Nanobody edits against the iron-sulfur cluster assembly protein CyaY

Target, CyaY: MNETEFHQLVDSQLERIEAAIDEAGADIDYETSGNVMTLEFDDGSQIIINRQEPMREIWLASKSGGYHFKSIDGEWICSKTGLELLTLLKQECDKHADEPIDWV

Starting nanobody (numbered sequentially along the chain, as is the target): EVQLVESGGGLVQPGGSLRLSCAASGFTFSNAQIAWFRQAPGKEREFVAESDLNGILYYGASVVGRFTMSRDDSKNTVYLQMNSLRAEDTAVYYCAAHVWYSNGIPGFYWGQGTLVTVSS

Backbone model:
């Protein structure tokens, strides 16, 4: 996967994350600055999503730890857990949030 | 200032062994997830090993059974013991850290790398 393809795939994935948060009506403030997307929760805790070009990976850091995702057959799959990125992100958001999130 | 400094790289014959060190400073070591990555010339950087926040170790498929990672929290250092080395293990090896600060500012940090050459 070349650099342009990598950034296009990552941009698409970040849009899916934003859409999921918006569709759920979740109280999560998200912002992207450069290579870093920040999700901020009511308690001030954060989840950080960072594009890591040298590995062609997306990295996610939550209060549970750091997770690395590689694009496999059109999905972003965590090498440590085997979970798809949005699935893992929803689980981590549930741990950070004060109130249950009704994911759509 | 966060610093990660790798050492122990060098030239080694196939079948040989080498131990890499990553000395860390500028953060609370117990609140960090430390990993090793490597990058061969012309290739993507790839995962080698990780010690997570609970001390559980994970290895890349290409190195499992040959490489062993360990931590020494008293020295703020992680190690990578590399055994049964092969030509395809030739790469620059990087230490990386996910760091969680008490003020809520997370960080990702890379070391500068140490070269390992496996050649007959």
């Amino acid at each position: 996967m070349n650099e342009t393809e990598f950034h296009q795939l990552v941009d698409s994935q970040l849009e899916r994350i934003e859409a999921a948060i918006d569709e759920a009506g979740a109280d999560i403030d998200y912002e992207t600055s450069g290579n870093v997307m920040t999700l901020e929760f009511d308690d001030g805790s954060q989840i950080i999503i960072n594009r890591q070009e040298p590995m062609r990976e997306i990295w996610l850091a939550s209060k549970s730890g750091g997770y690395h995702f590689k694009s496999i057959d059109g999905e972003w799959i965590c090498s440590k857990t085997g979970l798809e990125l949005l699935t893992l992100l929803k689980q981590e958001c549930d741990k950070h949030a004060d109130e249950p999130i009704d994911w759509v | 200032e966060v610093q990660l400094v790798e050492s122990g790289g060098g030239l080694v014959q196939p079948g040989g062994s080498l131990r890499l060190s990553c000395a860390a400073s500028g953060f609370t070591f117990s609140n960090a997830q430390i990993a090793w990555f490597r990058q061969a010339p012309g290739k993507e950087r790839e995962f080698v090993a990780e010690s997570d926040l609970n001390g559980i170790l994970y290895y890349g498929a290409s190195v499992v059974g040959r490489f062993t990672m360990s931590r020494d929290d008293s020295k703020n250092t992680v190690y990578l013991q590399m055994n049964s080395l092969r030509a395809e293990d030739t790469a620059v090896y990087y230490c990386a850290a996910h760091v969680w600060y008490s003020n809520g500012i997370p960080g990702f940090y890379w070391g500068q790398g140490t070269l390992v050459t496996v050649s007959s």

All structures and outcomes here were computed, and none was tested by experiment.

Trial 1. Y58H+W100F was made on the starting nanobody, which served as the template (the best design so far). The binder's Tyr58, in CDR2, lay against target Lys80. Its Trp100, in CDR3, covered target Ala61, Ser62 and Gly65 and hydrogen-bonded to the Ser62 backbone. In this variant, the binder's predicted hold on the target was far weaker. It could not be placed on CyaY with confidence. Phenylalanine lacks the indole NH that presumably made the hydrogen bond, but the two edits were not separated.

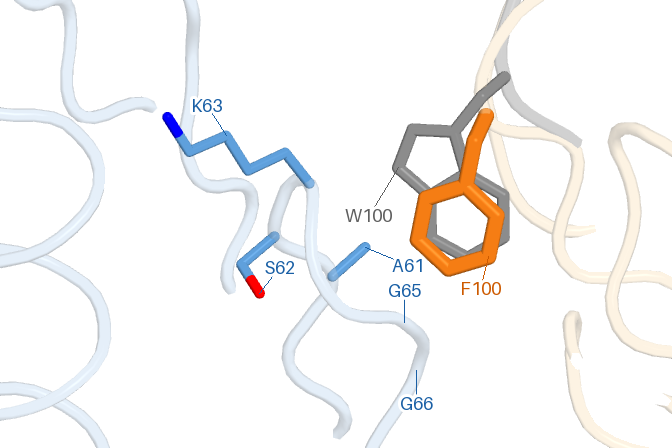
W100F overlaid on the template's pose near target Ala61, Ser62 and Gly65, with the old side chain gray, the new one orange and target residues blue. In every panel, a dashed line is a polar contact in that particular model; only those that persist from model to model count as bonds in the text.

Trial 2. N31D+I105H changed the binder's Asn31 in CDR1 and Ile105 in CDR3, neither of which had a steady contact with the target. Judged against the template, the pair conferred improved predicted binding. His105 hydrogen-bonded to the backbone of target Gly44 and rested against Gln46, which binder Pro106 now reached too. Asp31 made no steady contact. An imidazole can engage a polar strand as isoleucine cannot, so His105 was the likelier contributor, though it was not tested alone. The variant became the template.

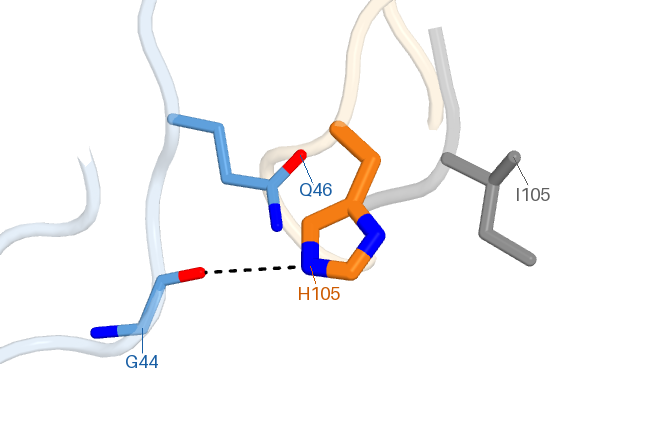
I105H with target Gly44 and Gln46.

Trial 3. Q33H+F108T replaced the binder's Gln33 in CDR1, which touched target Gly66 and hydrogen-bonded to its backbone, and Phe108 in CDR3, which in this template only grazed target Gln52 and Trp59. The pair greatly weakened predicted binding, and no reliable pose emerged. A rigid histidine may not reach the backbone as glutamine does, and threonine removes a large ring from the loop. Either could have been responsible.

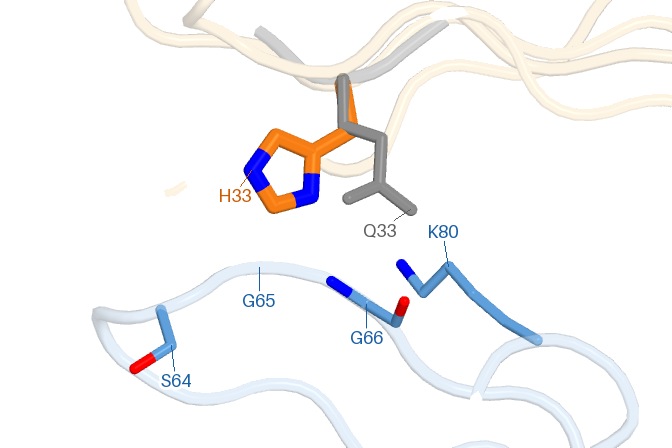
Q33H overlaid on the template's pose near target Ser64, Gly65, Gly66 and Lys80.

Trial 4. H98L altered the binder's His98, a CDR3 residue lying against target Trp59 and Gly66. With H98L, the modelled hold of the binder on the target loosened. Leu98 sat against Ala61 and Gly65 instead, and binder Phe47 picked up target His68. Further along CDR3, His105 lost its hydrogen bond to target Gly44 and Pro106 left Gln46. A purely hydrophobic side chain here seemed to shift how the loop met the target.

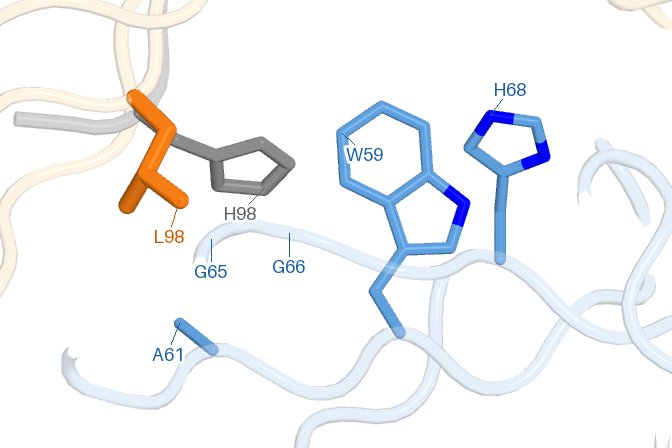
H98L with target Trp59, Ala61, Gly65 and Gly66.

Trial 5. G104A added a methyl group to the binder's Gly104 in CDR3, whose backbone hydrogen-bonded to that of target Gln46. The variant was predicted to be strongly affinity-lowering. Ala104 had no steady contact, and neighbouring His105 lost both target Gly44 and Gln46. Binder His98 moved from target Trp59 to Ala61. Glycine permits backbone angles that other residues resist, and the loop probably needed that freedom to pair with the target strand.

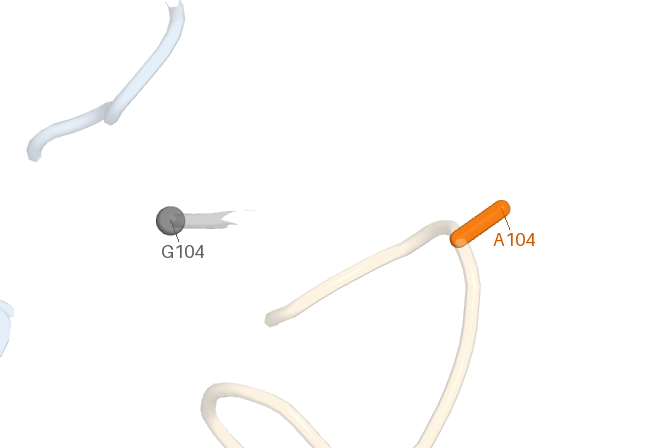
G104A, with the earlier binder overlaid on the variant's pose.

Trial 6. H98V put a smaller, branched side chain in place of the binder's His98, which contacted target Trp59 and Gly66. The variant's predicted binding underperformed the template's. Val98 kept Trp59, while binder Phe47 and Glu50 gained packing against target His68 and Lys80, respectively. However, framework Arg45 lost its backbone hydrogen bond and packing with target Pro54, and binder Leu53 came off Gly65. As with leucine, a nonpolar residue at 98 appeared to cost contacts elsewhere.

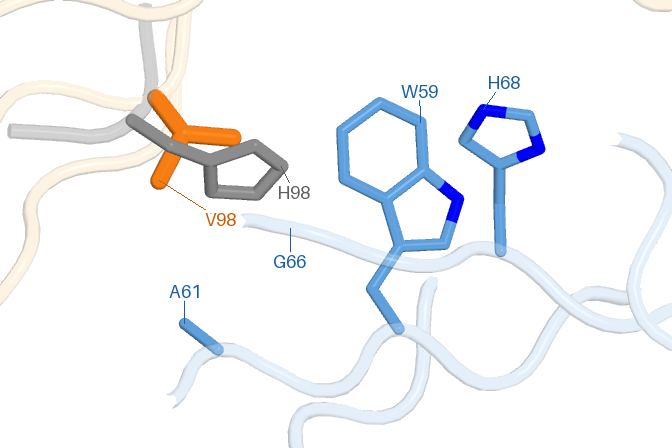
H98V with target Trp59, Ala61, Gly66 and His68.

Trial 7. N103Y enlarged the binder's Asn103, a CDR3 residue that only brushed target Gly44. In the N103Y variant, the binder's computed hold on the target was much weaker. Tyr103 made just glancing contact with target Gly44 and Ser45, while binder Arg45 lost target Pro54 and binder Leu53 lost Gly65. The ring found little to bury itself against and may have tilted the binder, although the local contacts did not explain so large a drop.

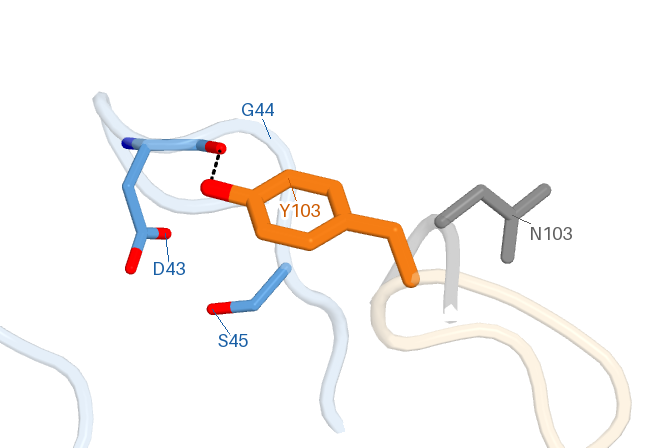
N103Y with target Asp43, Gly44 and Ser45.

Trial 8. G104A+F108W changed the binder's Gly104, backbone-paired with target Gln46, and Phe108, in light contact with target Gln52 and Trp59. Judged against the template, the pair conferred greatly diminished predicted binding. The complex had no dependable arrangement. G104A had been very costly alone, so the trial showed only that tryptophan at 108 did not rescue it.

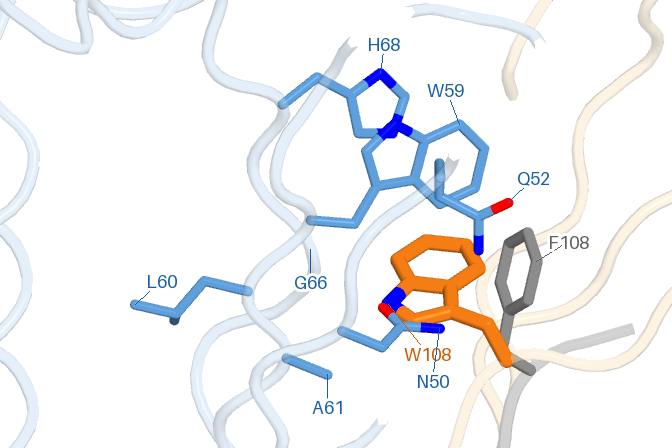
F108W among target Asn50, Gln52, Trp59, Leu60 and Ala61.

Trial 9. G104S placed a small polar side chain on the binder's Gly104, the backbone partner of target Gln46. The edit sharply weakened predicted binding, leaving the binder's position uncertain. Since alanine and serine had both fared badly as single edits, the likely problem was having any side chain at this point in the loop.

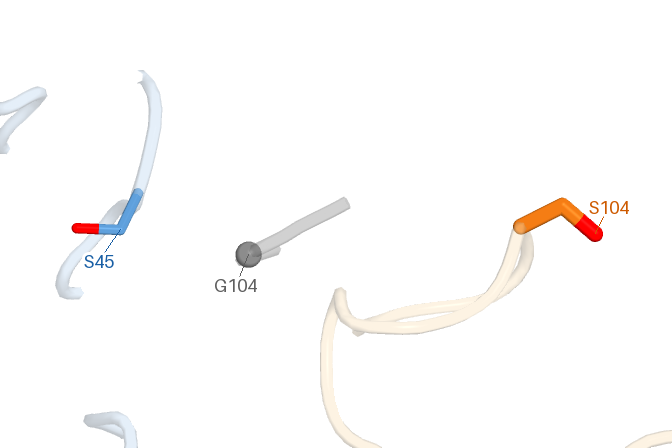
G104S overlaid on the template's pose beside target Ser45.

Trial 10. N103M+F108Y edited two binder residues with marginal contacts, Asn103 near target Gly44 and Phe108 near target Gln52 and Trp59. With this pair, the binder's predicted hold loosened greatly, and no trustworthy pose was found. Methionine, like tyrosine before it, may have been too large or nonpolar for position 103, or the added hydroxyl at 108 may have lacked room. The trial could not distinguish these explanations.

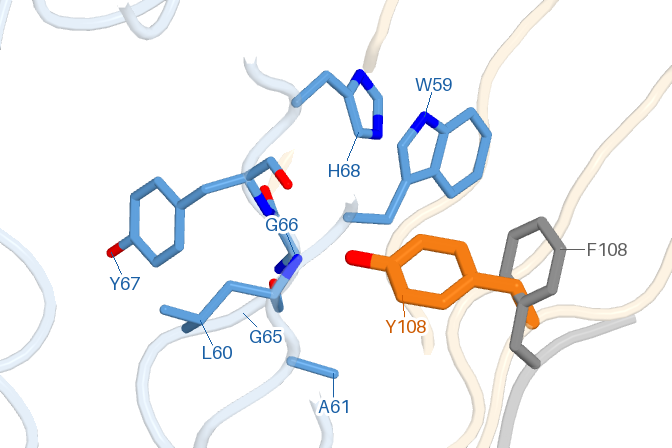
F108Y overlaid on the template's pose near target Trp59, Leu60, Ala61 and His68.

Trial 11. L53I swapped the binder's Leu53, which sat against target Gly65 from CDR2, for its isomer. The variant was predicted to be roughly affinity-preserving. Ile53 leaned on target Ser64 instead, and binder His98 traded target Trp59 for Ala61. This small, polar target loop apparently had little preference between two similar hydrophobic side chains. Leu53 stayed in the template.

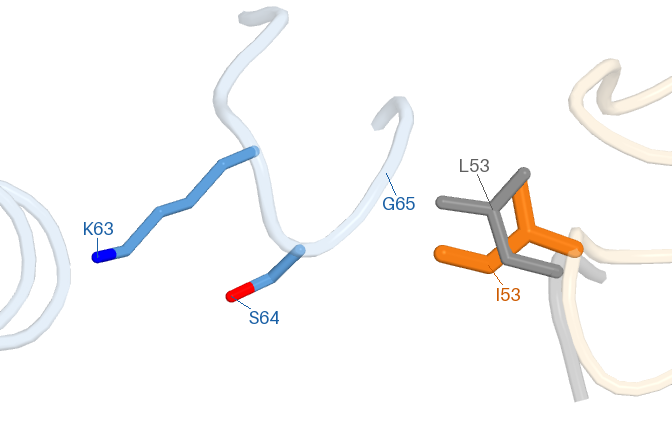
L53I with target Lys63, Ser64 and Gly65.

Trial 12. H98T introduced a small hydroxyl-bearing residue at the binder's His98, which lay against target Trp59 and Gly66. The variant's predicted binding outperformed the template's. Thr98 itself only skimmed target Ala61, but binder Trp100 formed a hydrogen bond to the Ser62 backbone and Phe108 settled against Leu60. Binder Leu53 lost its packing with Gly65. A compact residue may have let the two aromatic rings seat better. Valine has almost the same shape and had lowered predicted binding, so the hydroxyl probably mattered too. H98T was carried into the template.

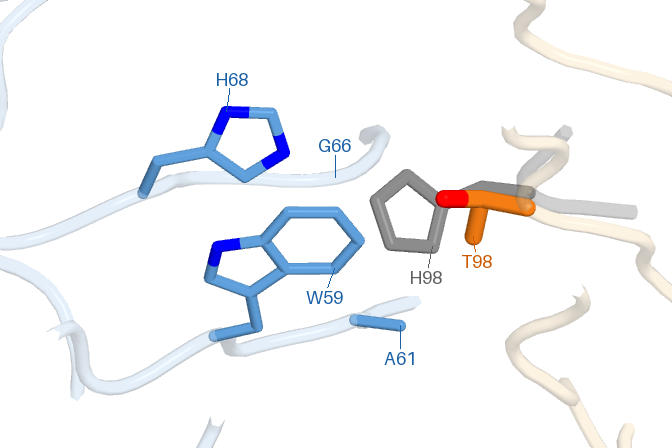
H98T with target Trp59, Ala61, Gly66 and His68.

Trial 13. T98S+P106D changed the binder's Thr98, at the edge of contact with target Ala61, and Pro106, which rested on target Gln46, Ile48 and Ala61. In this variant, the expected hold on the target was far weaker, and the binder could not be positioned reliably. Aspartate would put a charge on a largely nonpolar patch and remove proline's restraint on the loop. That was a plausible cause, but a share for T98S could not be excluded.

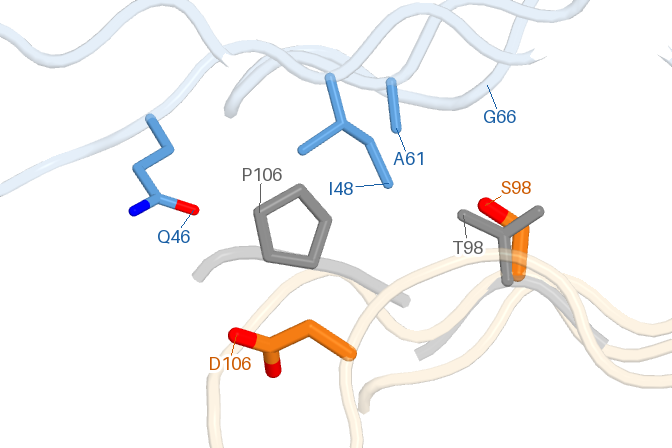
P106D and T98S overlaid on the template's pose near target Gln46, Ile48, Ala61 and Gly66.

Trial 14. L53K+H105D replaced the binder's Leu53, now only loosely touching target Lys63, Ser64 and Gly65, and His105, which lay against target Gln46 and hydrogen-bonded to it and to the Gly44 backbone. Judged against the template, the pair conferred much poorer predicted binding. Lys53 gained a hydrogen bond to the backbone of target Lys63, but Asp105 had no steady contact, and binder Gly104 lost its pairing with Gln46. The losses pointed toward H105D, without isolating it. Aspartate cannot donate a hydrogen bond to a backbone carbonyl, and nearby target Asp43 may have repelled it.

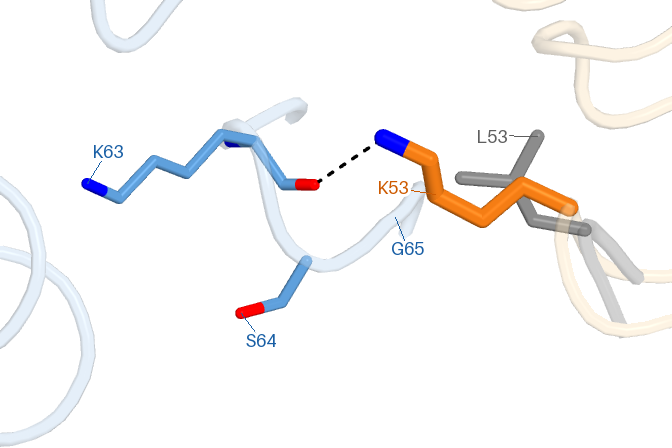
L53K with target Lys63, Ser64 and Gly65.

Trial 15. T98S+G107Y altered two CDR3 residues that made only faint contact, Thr98 with target Ala61 and Gly107 with target Ile48. The pair severely weakened predicted binding and gave no convincing pose. A tyrosine between binder Pro106 and Phe108 could have crowded the interface or distorted the loop. However, T98S was shared with trial 13 and was never tried alone, so the loss of threonine's methyl group also remained a suspect.

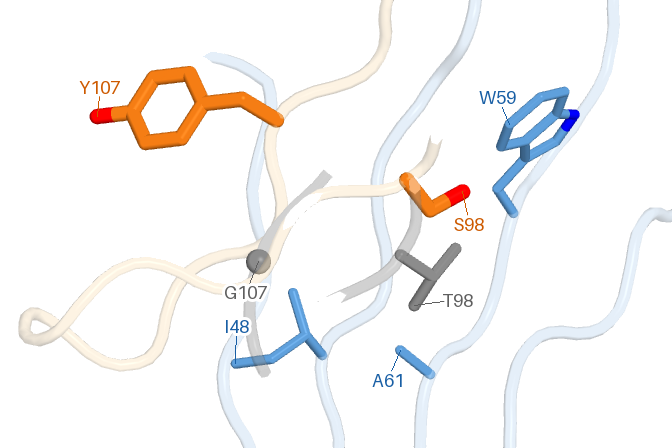
T98S and G107Y with target Ile48, Trp59 and Ala61.

Trial 16. L53R+Y58D changed two CDR2 residues, Leu53, which skimmed target Lys63, Ser64 and Gly65, and Tyr58, which lay against target Lys80. With this pair, the predicted hold of the binder on the target tightened. Arg53 hydrogen-bonded to the backbones of target Lys63 and Ser64, while Asp58 made no steady contact. A long side chain with several hydrogen-bond donors plausibly suited the loop's exposed carbonyls, as Lys53 had also suggested, though the two edits were not separated. Both were kept.

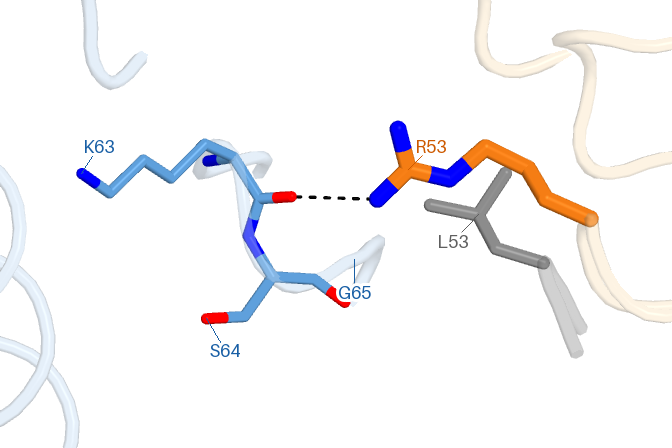
L53R with target Lys63, Ser64 and Gly65.

The best design overall was that of trial 16, carrying N31D+L53R+Y58D+H98T+I105H. It was predicted to bind far better than the starting nanobody, with a confidently modelled interface.

Final nanobody: EVQLVESGGGLVQPGGSLRLSCAASGFTFSDAQIAWFRQAPGKEREFVAESDRNGILDYGASVVGRFTMSRDDSKNTVYLQMNSLRAEDTAVYYCAATVWYSNGHPGFYWGQGTLVTVSS

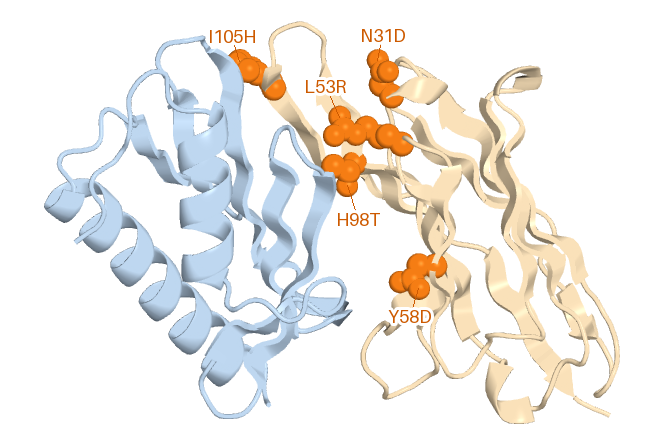
The final complex, with the target pale blue, the binder pale orange and side chains that differ from the start shown as orange spheres.

The predictions favored a binder that covered CyaY's sheet with aromatic and nonpolar side chains. Binder Phe108 lay across target Ile48, Asn50, Trp59, Leu60 and Ala61, and Pro106 covered Gln46, Ile48 and Ala61. The binder's Phe37, Ala96 and Trp110 also met target Trp59, with Phe37 and Trp110 reaching Met55. Binder Arg45 paired with the backbone of target Pro54, and Glu50 formed a salt bridge with target Lys80. Of these binder residues, only Pro106 and Phe108 were edited, so the roles of the others rested on modelled contacts alone.

Around that core, the predictions favored hydrogen bonds to the target's backbone. Binder Gln33, Trp100 and Arg53 supplied them along the stretch from target Ser62 to Gly66, while Gly104 and His105 engaged target Gln46 and Gly44. Position 104 appeared to need glycine, and threonine was the best residue tried at 98. Tyrosine at 58 was dispensable, at least alongside Arg53.

Single edits argued against a side chain at binder position 104, tyrosine at 103, and leucine or valine at 98. Aspartate at 105 or 106, tyrosine at 107, serine at 98, methionine at 103, and replacements of Gln33, Trp100 or Phe108 were disfavored only in pairs, as was histidine at 58, so the predicted case against each was less certain.